# Side-chain swaps in a minibinder against a barstar domain-containing protein

Target, a barstar (barnase inhibitor) domain-containing protein or one domain of it: MEYSRIKAWVDEWGGRVDYVDYVKRNGDLGVLVAFSRILWPRFVEVGNCVLWDRAYEETNFNLWCDSLSGDARKIEATLNQLRVWQIVESGDAFDDKGAMEFLAACIAKSWKSALRAEFPGRSFDVRIVASEDGPIVTFSVESQ

Starting binder, 77 residues: GIDAKKILKILVEGDFSNLNDNEEASEKQLKAFKKVVEEYKKNGFTKEEAIKDLLDLQRYQPISKTKIEKYVSKFWN

The two are predicted to dock like this:
Amino acid sequence: MEYSRIKAWVDEWGGRVDYVDYVKRNGDLGVLVAFSRILWPRFVEVGNCVLWDRAYEETNFNLWCDSLSGDARKIEATLNQLRVWQIVESGDAFDDKGAMEFLAACIAKSWKSALRAEFPGRSFDVRIVASEDGPIVTFSVESQ
Amino acid sequence: GIDAKKILKILVEGDFSNLNDNEEASEKQLKAFKKVVEEYKKNGFTKEEAIKDLLDLQRYQPISKTKIEKYVSKFWN
């Protein structure tokens, strides 16, 4: 939790505040609401796939189904991707990469819980993949 | 505008489904970039507008931001 921007702010205030105070002082309600929806998203079932509702568009889904020969797990893994840079860009701080990895881990943990809550009879592989632009969170139904 | 269905089809043919994409663009991906650049130019887009549109399409197409910027710029001229 010792992300350098938060620590510097806490140190400036003599250490009598914490990350909750940081959110109050520097936060944006719209951002907080939007990020909460990323943590606990809506899902849709399409064909044999479970998709993050944001990832589904009928034309694109059908194109990927054709390209991947209907392989639901590959389609899911391809479409359900969230690249963390899509929601926040890394700056120049030495620990920005670690902060982005922390965000990815939180999203993955939250998605695992959300999927379990909505589809209790199914198992999902929720994973983080490294990429040249930073971490990617995705999921697919777990093979049986 | 531009025909989003046509752009999406070209991008799927490029096969950007590889989750670990630290490698150089594949031959399929390069062909896809050349085709989308031609399509954006044909429809009167600037390079900057095309890059922005492709970045917006990442919702549906898991293309690296780095590759979009690199190869659109390379093939634009």

The site on the target included a helical surface carrying Arg54, Asn60, Leu63 and Trp64, strand residues such as Gln81 and Arg83, the helical pair Trp85 and Gln86, and a loop bearing Glu132 and Asp133. The binder met it with helices 1, 3 and 4 and neighbouring loops. All structures and binding outcomes here were computed, and none was measured in an assay.

## Helix 3 and the binder's loops

Versus the starting design, the variant with N20Q and Q58V was predicted to be a much weaker binder. No reliable bound arrangement emerged. The binder's loop residue Asn20 had made no lasting contact, whereas Gln58, in helix 3, had rested on the target's Trp85. Valine branches close to the backbone and may fit that helix poorly, although the two swaps were not separated.

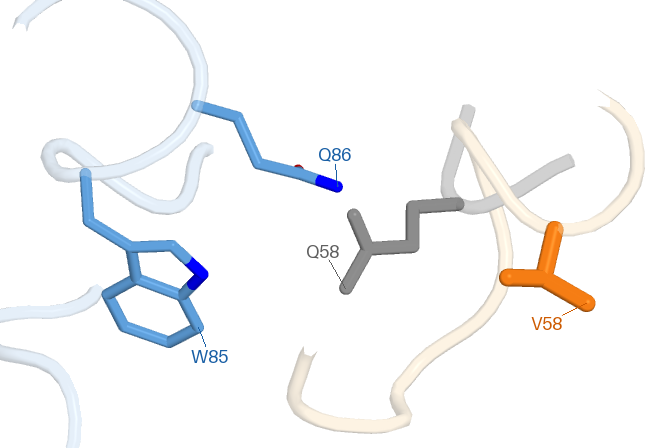
Q58V near the target's Trp85 and Gln86, with the old side chain in gray, the new one in orange and target residues in blue. Throughout, dashed lines are the polar contacts of just the one model drawn; the discussion ignores those that don't recur across predictions.

Following D21E and K67Q, the modelled complex was less stable, and the binder's placement was uncertain. Both swaps touched salt bridges: the binder's Asp21 had paired with the target's Arg83, and its Lys67 with the target's Glu132. Glutamate keeps the charge but extends it farther, while glutamine removes it, so either pairing could have suffered.

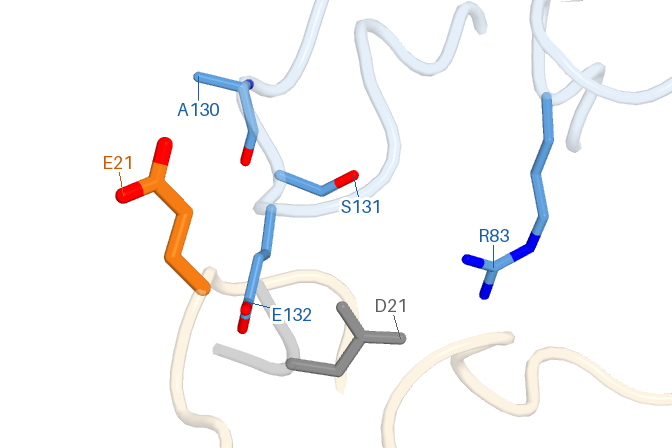
D21E near the target's Arg83, Ser131 and Glu132.

With S17Q, I63N and S64K, the complex was predicted to form far less readily, and no dependable structure resulted. Among these binder loop residues, Ser17 had lain against the target's Trp64 and Thr78, Ile63 had grazed its Arg83, and Ser64 had hydrogen-bonded to its Glu132. Longer side chains may have crowded the spaces that the serines filled.

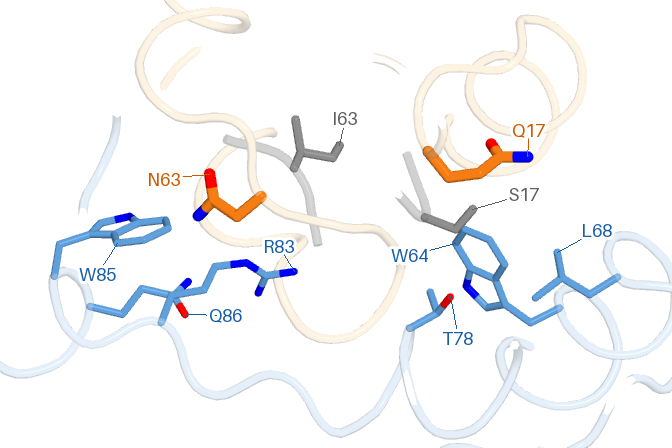
S17Q and I63N near the target's Trp64, Thr78 and Arg83.

## Helix 1 and the target's helical surface

With K5L and L8K, recognition of the target was expected to continue about unaltered. The binder's Lys5 had rested on the target's Thr59, which leucine only brushed. At binder position 8, lysine replaced glancing contacts with a salt bridge to the target's Glu57. The gain and loss may have cancelled, and the starting design was kept.

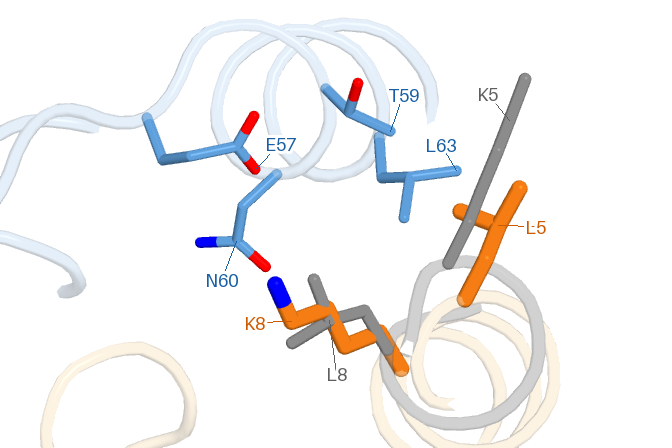
K5L and L8K near the target's Glu57, Thr59, Asn60 and Leu63.

## Around the target's Trp85 and strands

For the variant with Q58S and K65R, binding was expected to be stronger than that of the starting design. The binder's Ser58 stayed against the target's Trp85 and added hydrogen bonds to its Gln81 and Gln86. Arg65, in binder helix 4, reproduced lysine's contacts: packing on the target's Trp85, a salt bridge to Glu89 and a backbone hydrogen bond to Asp133. The new bonds suggest that the small serine allowed a closer fit, but neither swap was tested alone. Both were carried forward.

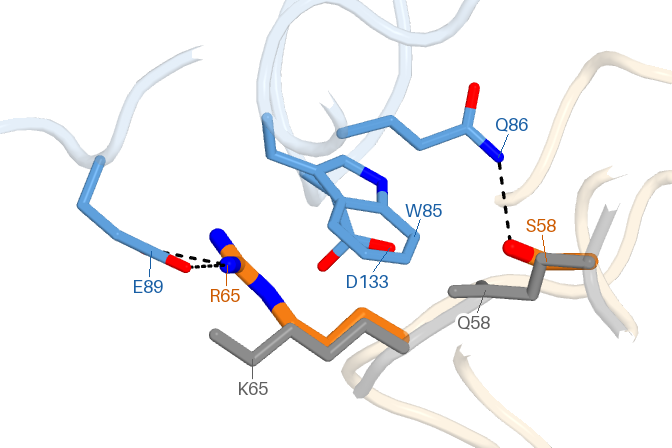
Q58S and K65R near the target's Trp85, Gln86, Glu89 and Asp133.

When L19M, S58Q and R65K were applied, predicted binding fell sharply. The binder's Leu19 had packed against the target's strand residues Gln81, Ile136 and Thr138, but methionine found no stable contact. The other swaps restored the starting residues. Binder Gln58 lost serine's hydrogen bonds, Lys65 lacked the bridge to the target's Glu89, and Asp21 parted from the target's Arg83, suggesting a general loosening.

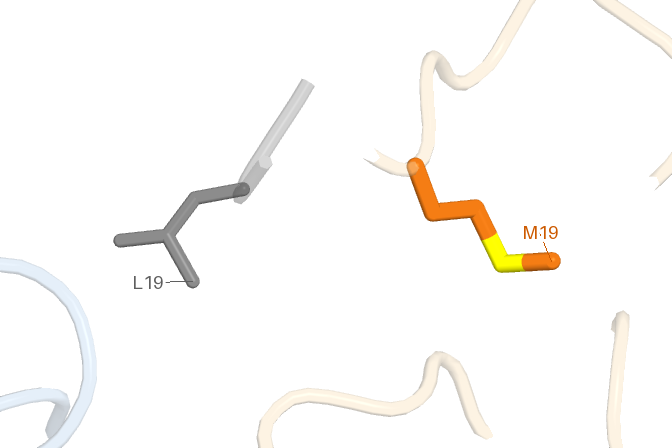
L19M, with the old binder laid onto the new pose and no target residue close enough to draw.

Versus the best design so far, the variant with N22F, S64K and R65Y was probably a far weaker binder. It could not be placed with confidence. The binder's Asn22 had only skimmed the target's Ser131 and Glu132, but Ser64 had hydrogen-bonded to the target's Glu132 and Asp133. Lysine's favourable charge might not offset its bulk there, and tyrosine at binder position 65 could not supply a salt bridge to the target's Glu89.

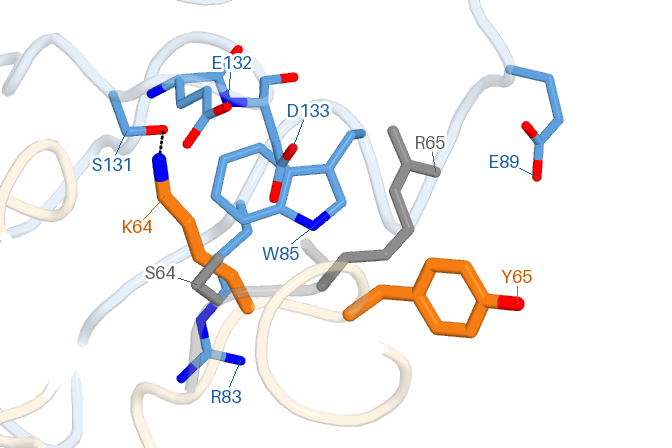
S64K and R65Y near the target's Trp85, Glu89, Glu132 and Asp133.

Following L19F and Q61V, the complex was predicted to be more stable. The binder's Val61 kept glutamine's packing on the target's Trp64 but gave up a hydrogen bond to its Asn60, and Phe19 held none of leucine's strand contacts. These local changes did not explain the gain. Elsewhere, binder Asp21 and Asn22 acquired hydrogen bonds to the target's Ser131 and Ala130 backbone, respectively, so the loop may have settled differently. Both swaps were retained.

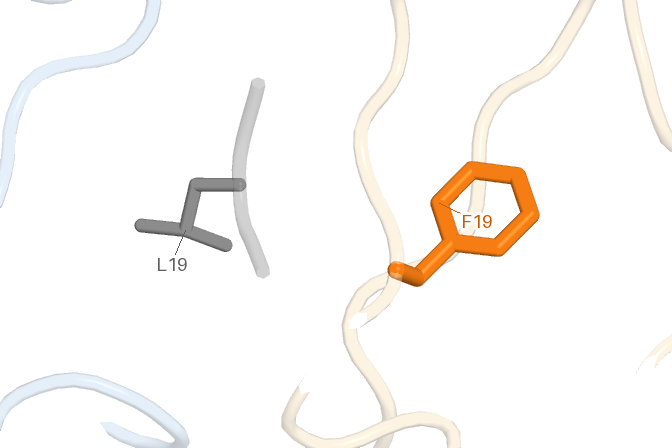
L19F, with the old binder laid onto the new pose and no target residue within drawing range.

With S58D and Y60F, the modelled complex formed much less readily. The binder's Phe60 preserved tyrosine's contacts with the target's Glu57, Asn60 and Trp64. Binder Asp58 still hydrogen-bonded to the target's Gln86, but both it and Leu55 came away from the target's Trp85. A carboxylate is a poor partner for an aromatic face, making S58D the likelier cause, though this was not isolated.

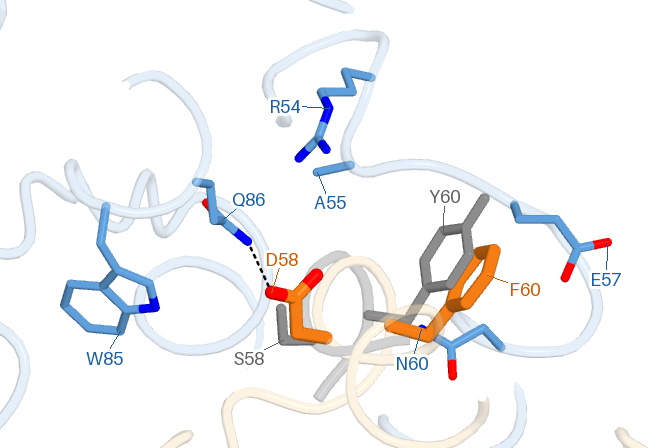
S58D and Y60F near the target's Glu57, Asn60, Trp85 and Gln86.

## Helix 1 and the loops facing the target's Thr78 and Arg83

With K5E, D21K and P62H, predicted recognition of the target deteriorated greatly. The binder's Glu5 rested on the target's Thr59 as lysine had. Binder Lys21 lost aspartate's links to the target's Arg83 and Ser131, as might be expected of a positive charge near arginine. Binder His62 hydrogen-bonded to the backbone of the target's Thr78, but it no longer packed on the target's Trp64 as proline had, and neither did neighbouring Val61.

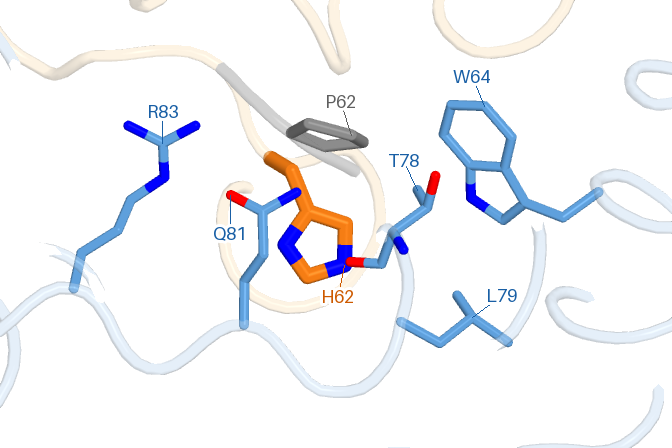
P62H near the target's Trp64, Thr78, Leu79 and Gln81.

For the variant with I2V, A4M and K5D, stronger binding was expected than for the best design so far. Binder positions 2 and 4 made no consistent target contact before or after. Asp5 remained on the target's Thr59 and sat near the like-charged Glu57, so direct contacts offered no explanation. Farther away, binder Asn18 gained a hydrogen bond to the backbone of the target's Thr78, and Phe19 now reached its Thr138. The effect may have been indirect, and all three swaps were carried forward.

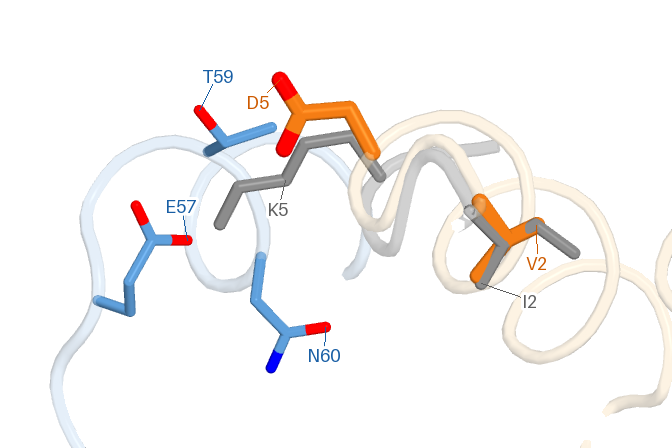
K5D and I2V, with the target's Glu57, Thr59 and Asn60.

When F19L and I63V were applied, predicted binding dropped steeply. The binder's Phe19 had by now spread across the target's Ala77, Arg127, Val129 and Thr138, whereas leucine reached only Gln81 and Val129. Binder Asn18 also lost its hydrogen bonds to the backbone of the target's Ala77 and Thr78. Valine at binder position 63 grazed the target's Arg83 just as isoleucine had. The ring had therefore probably come to support its loop in this version of the binder.

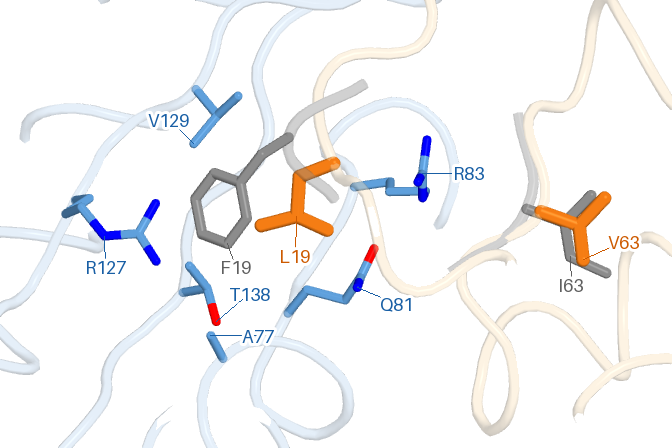
F19L and I63V near the target's Ala77, Arg83, Arg127, Val129 and Thr138.

## The target's helical surface and acidic edge

Versus the best design so far, the variant with L8Q and R59D was predicted to be a much weaker binder. The binder's Arg59 had packed on the target's Arg54 and hydrogen-bonded to its backbone despite their like charges. Aspartate formed a salt bridge with that arginine instead. Binder Gln8 exchanged leucine's packing on the target's Asn60 for a hydrogen bond. Meanwhile, binder Asp5 and Lys9 left the target's Thr59 and Leu63, suggesting that the new polar pairings came at the cost of helix 1's fit.

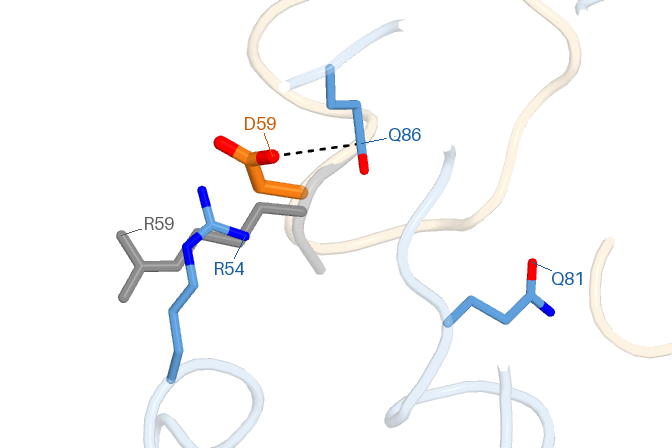
R59D near the target's Arg54, Gln81 and Gln86.

Following D5R, D21S and V61P, the computed complex was far less stable. The binder's Arg5 lost aspartate's contact with the target's Thr59. Binder Ser21 held neither the salt bridge to the target's Arg83 nor the hydrogen bond to its Ser131, and Pro61 only brushed the target's Trp64, where valine had packed. Any of these losses could have contributed.

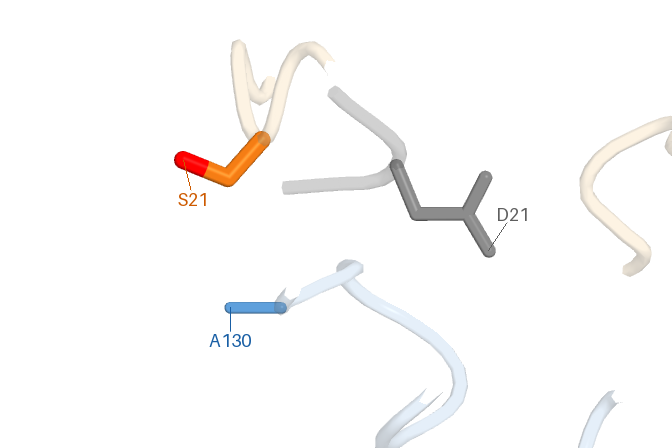
D21S near the target's Ala130, with the old binder laid onto the new pose.

With Y60G and R65E, the complex was predicted to form far less readily, and no reliable bound structure was found. Glycine removed the binder ring that had lain against the target's Glu57 and Asn60, and it also tends to destabilise helices. Glutamate at binder position 65 would be expected to repel the target's Glu89 and Asp133, which arginine had engaged.

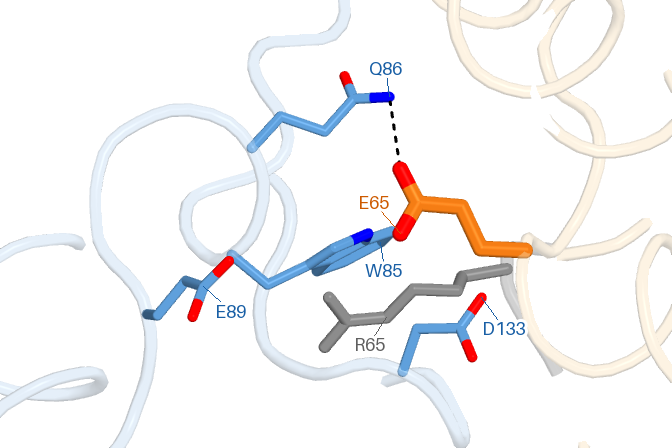
R65E near the target's Trp85, Glu89 and Asp133.

With F16W, P62E and R65K, recognition of the target was expected to worsen greatly, and the bound arrangement was again uncertain. The binder's Phe16 had only grazed the target's Trp64, while Pro62 had packed on the target's Trp64 and Thr78. Lysine at binder position 65 had made arginine's main contacts in the starting design, so the bulkier tryptophan or the replacement of a rigid proline with a charge seemed more likely responsible.

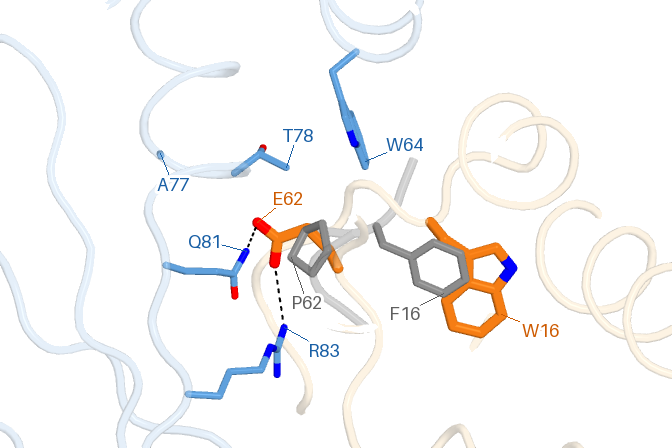
P62E and F16W near the target's Trp64, Thr78 and Arg83.

## The complete interface

The best design overall carried I2V, A4M, K5D, L19F, Q58S, Q61V and K65R. It was predicted to bind far better than the starting design, with a confidently modelled interface.

Final binder: GVDMDKILKILVEGDFSNFNDNEEASEKQLKAFKKVVEEYKKNGFTKEEAIKDLLDLSRYVPISRTKIEKYVSKFWN

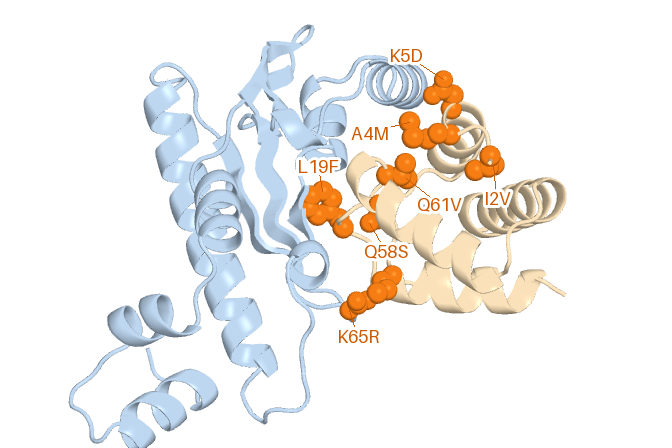
The whole final complex, with the target in pale blue, the binder in pale orange and side chains that differ from the start as orange spheres.

Because every variant combined swaps, preferences at single positions remain inferences. The predictions favoured nonpolar binder residues against the target's Trp64, namely Val12, Val61 and Pro62, with an aromatic ring at binder position 60 beside the target's Asn60. Around the target's Trp85, they favoured binder Leu55, a small neutral hydrogen-bonding residue at 58, and a long positive side chain at 65 to reach the target's Glu89. The target's strands were best met by binder Phe19, once its loop was seated, and by a short acidic residue at 21 paired with the target's Arg83. Binder Ser64 and Thr66 supplied compact hydrogen-bonding partners for the target's acidic loop.

The predictions disfavoured variants that replaced binder Asp21 or Pro62, put lysine at 64, placed an acid at 58, 59 or 65, or removed the ring at 60. A new salt bridge was no guarantee of better predicted binding, particularly when the surrounding packing was lost.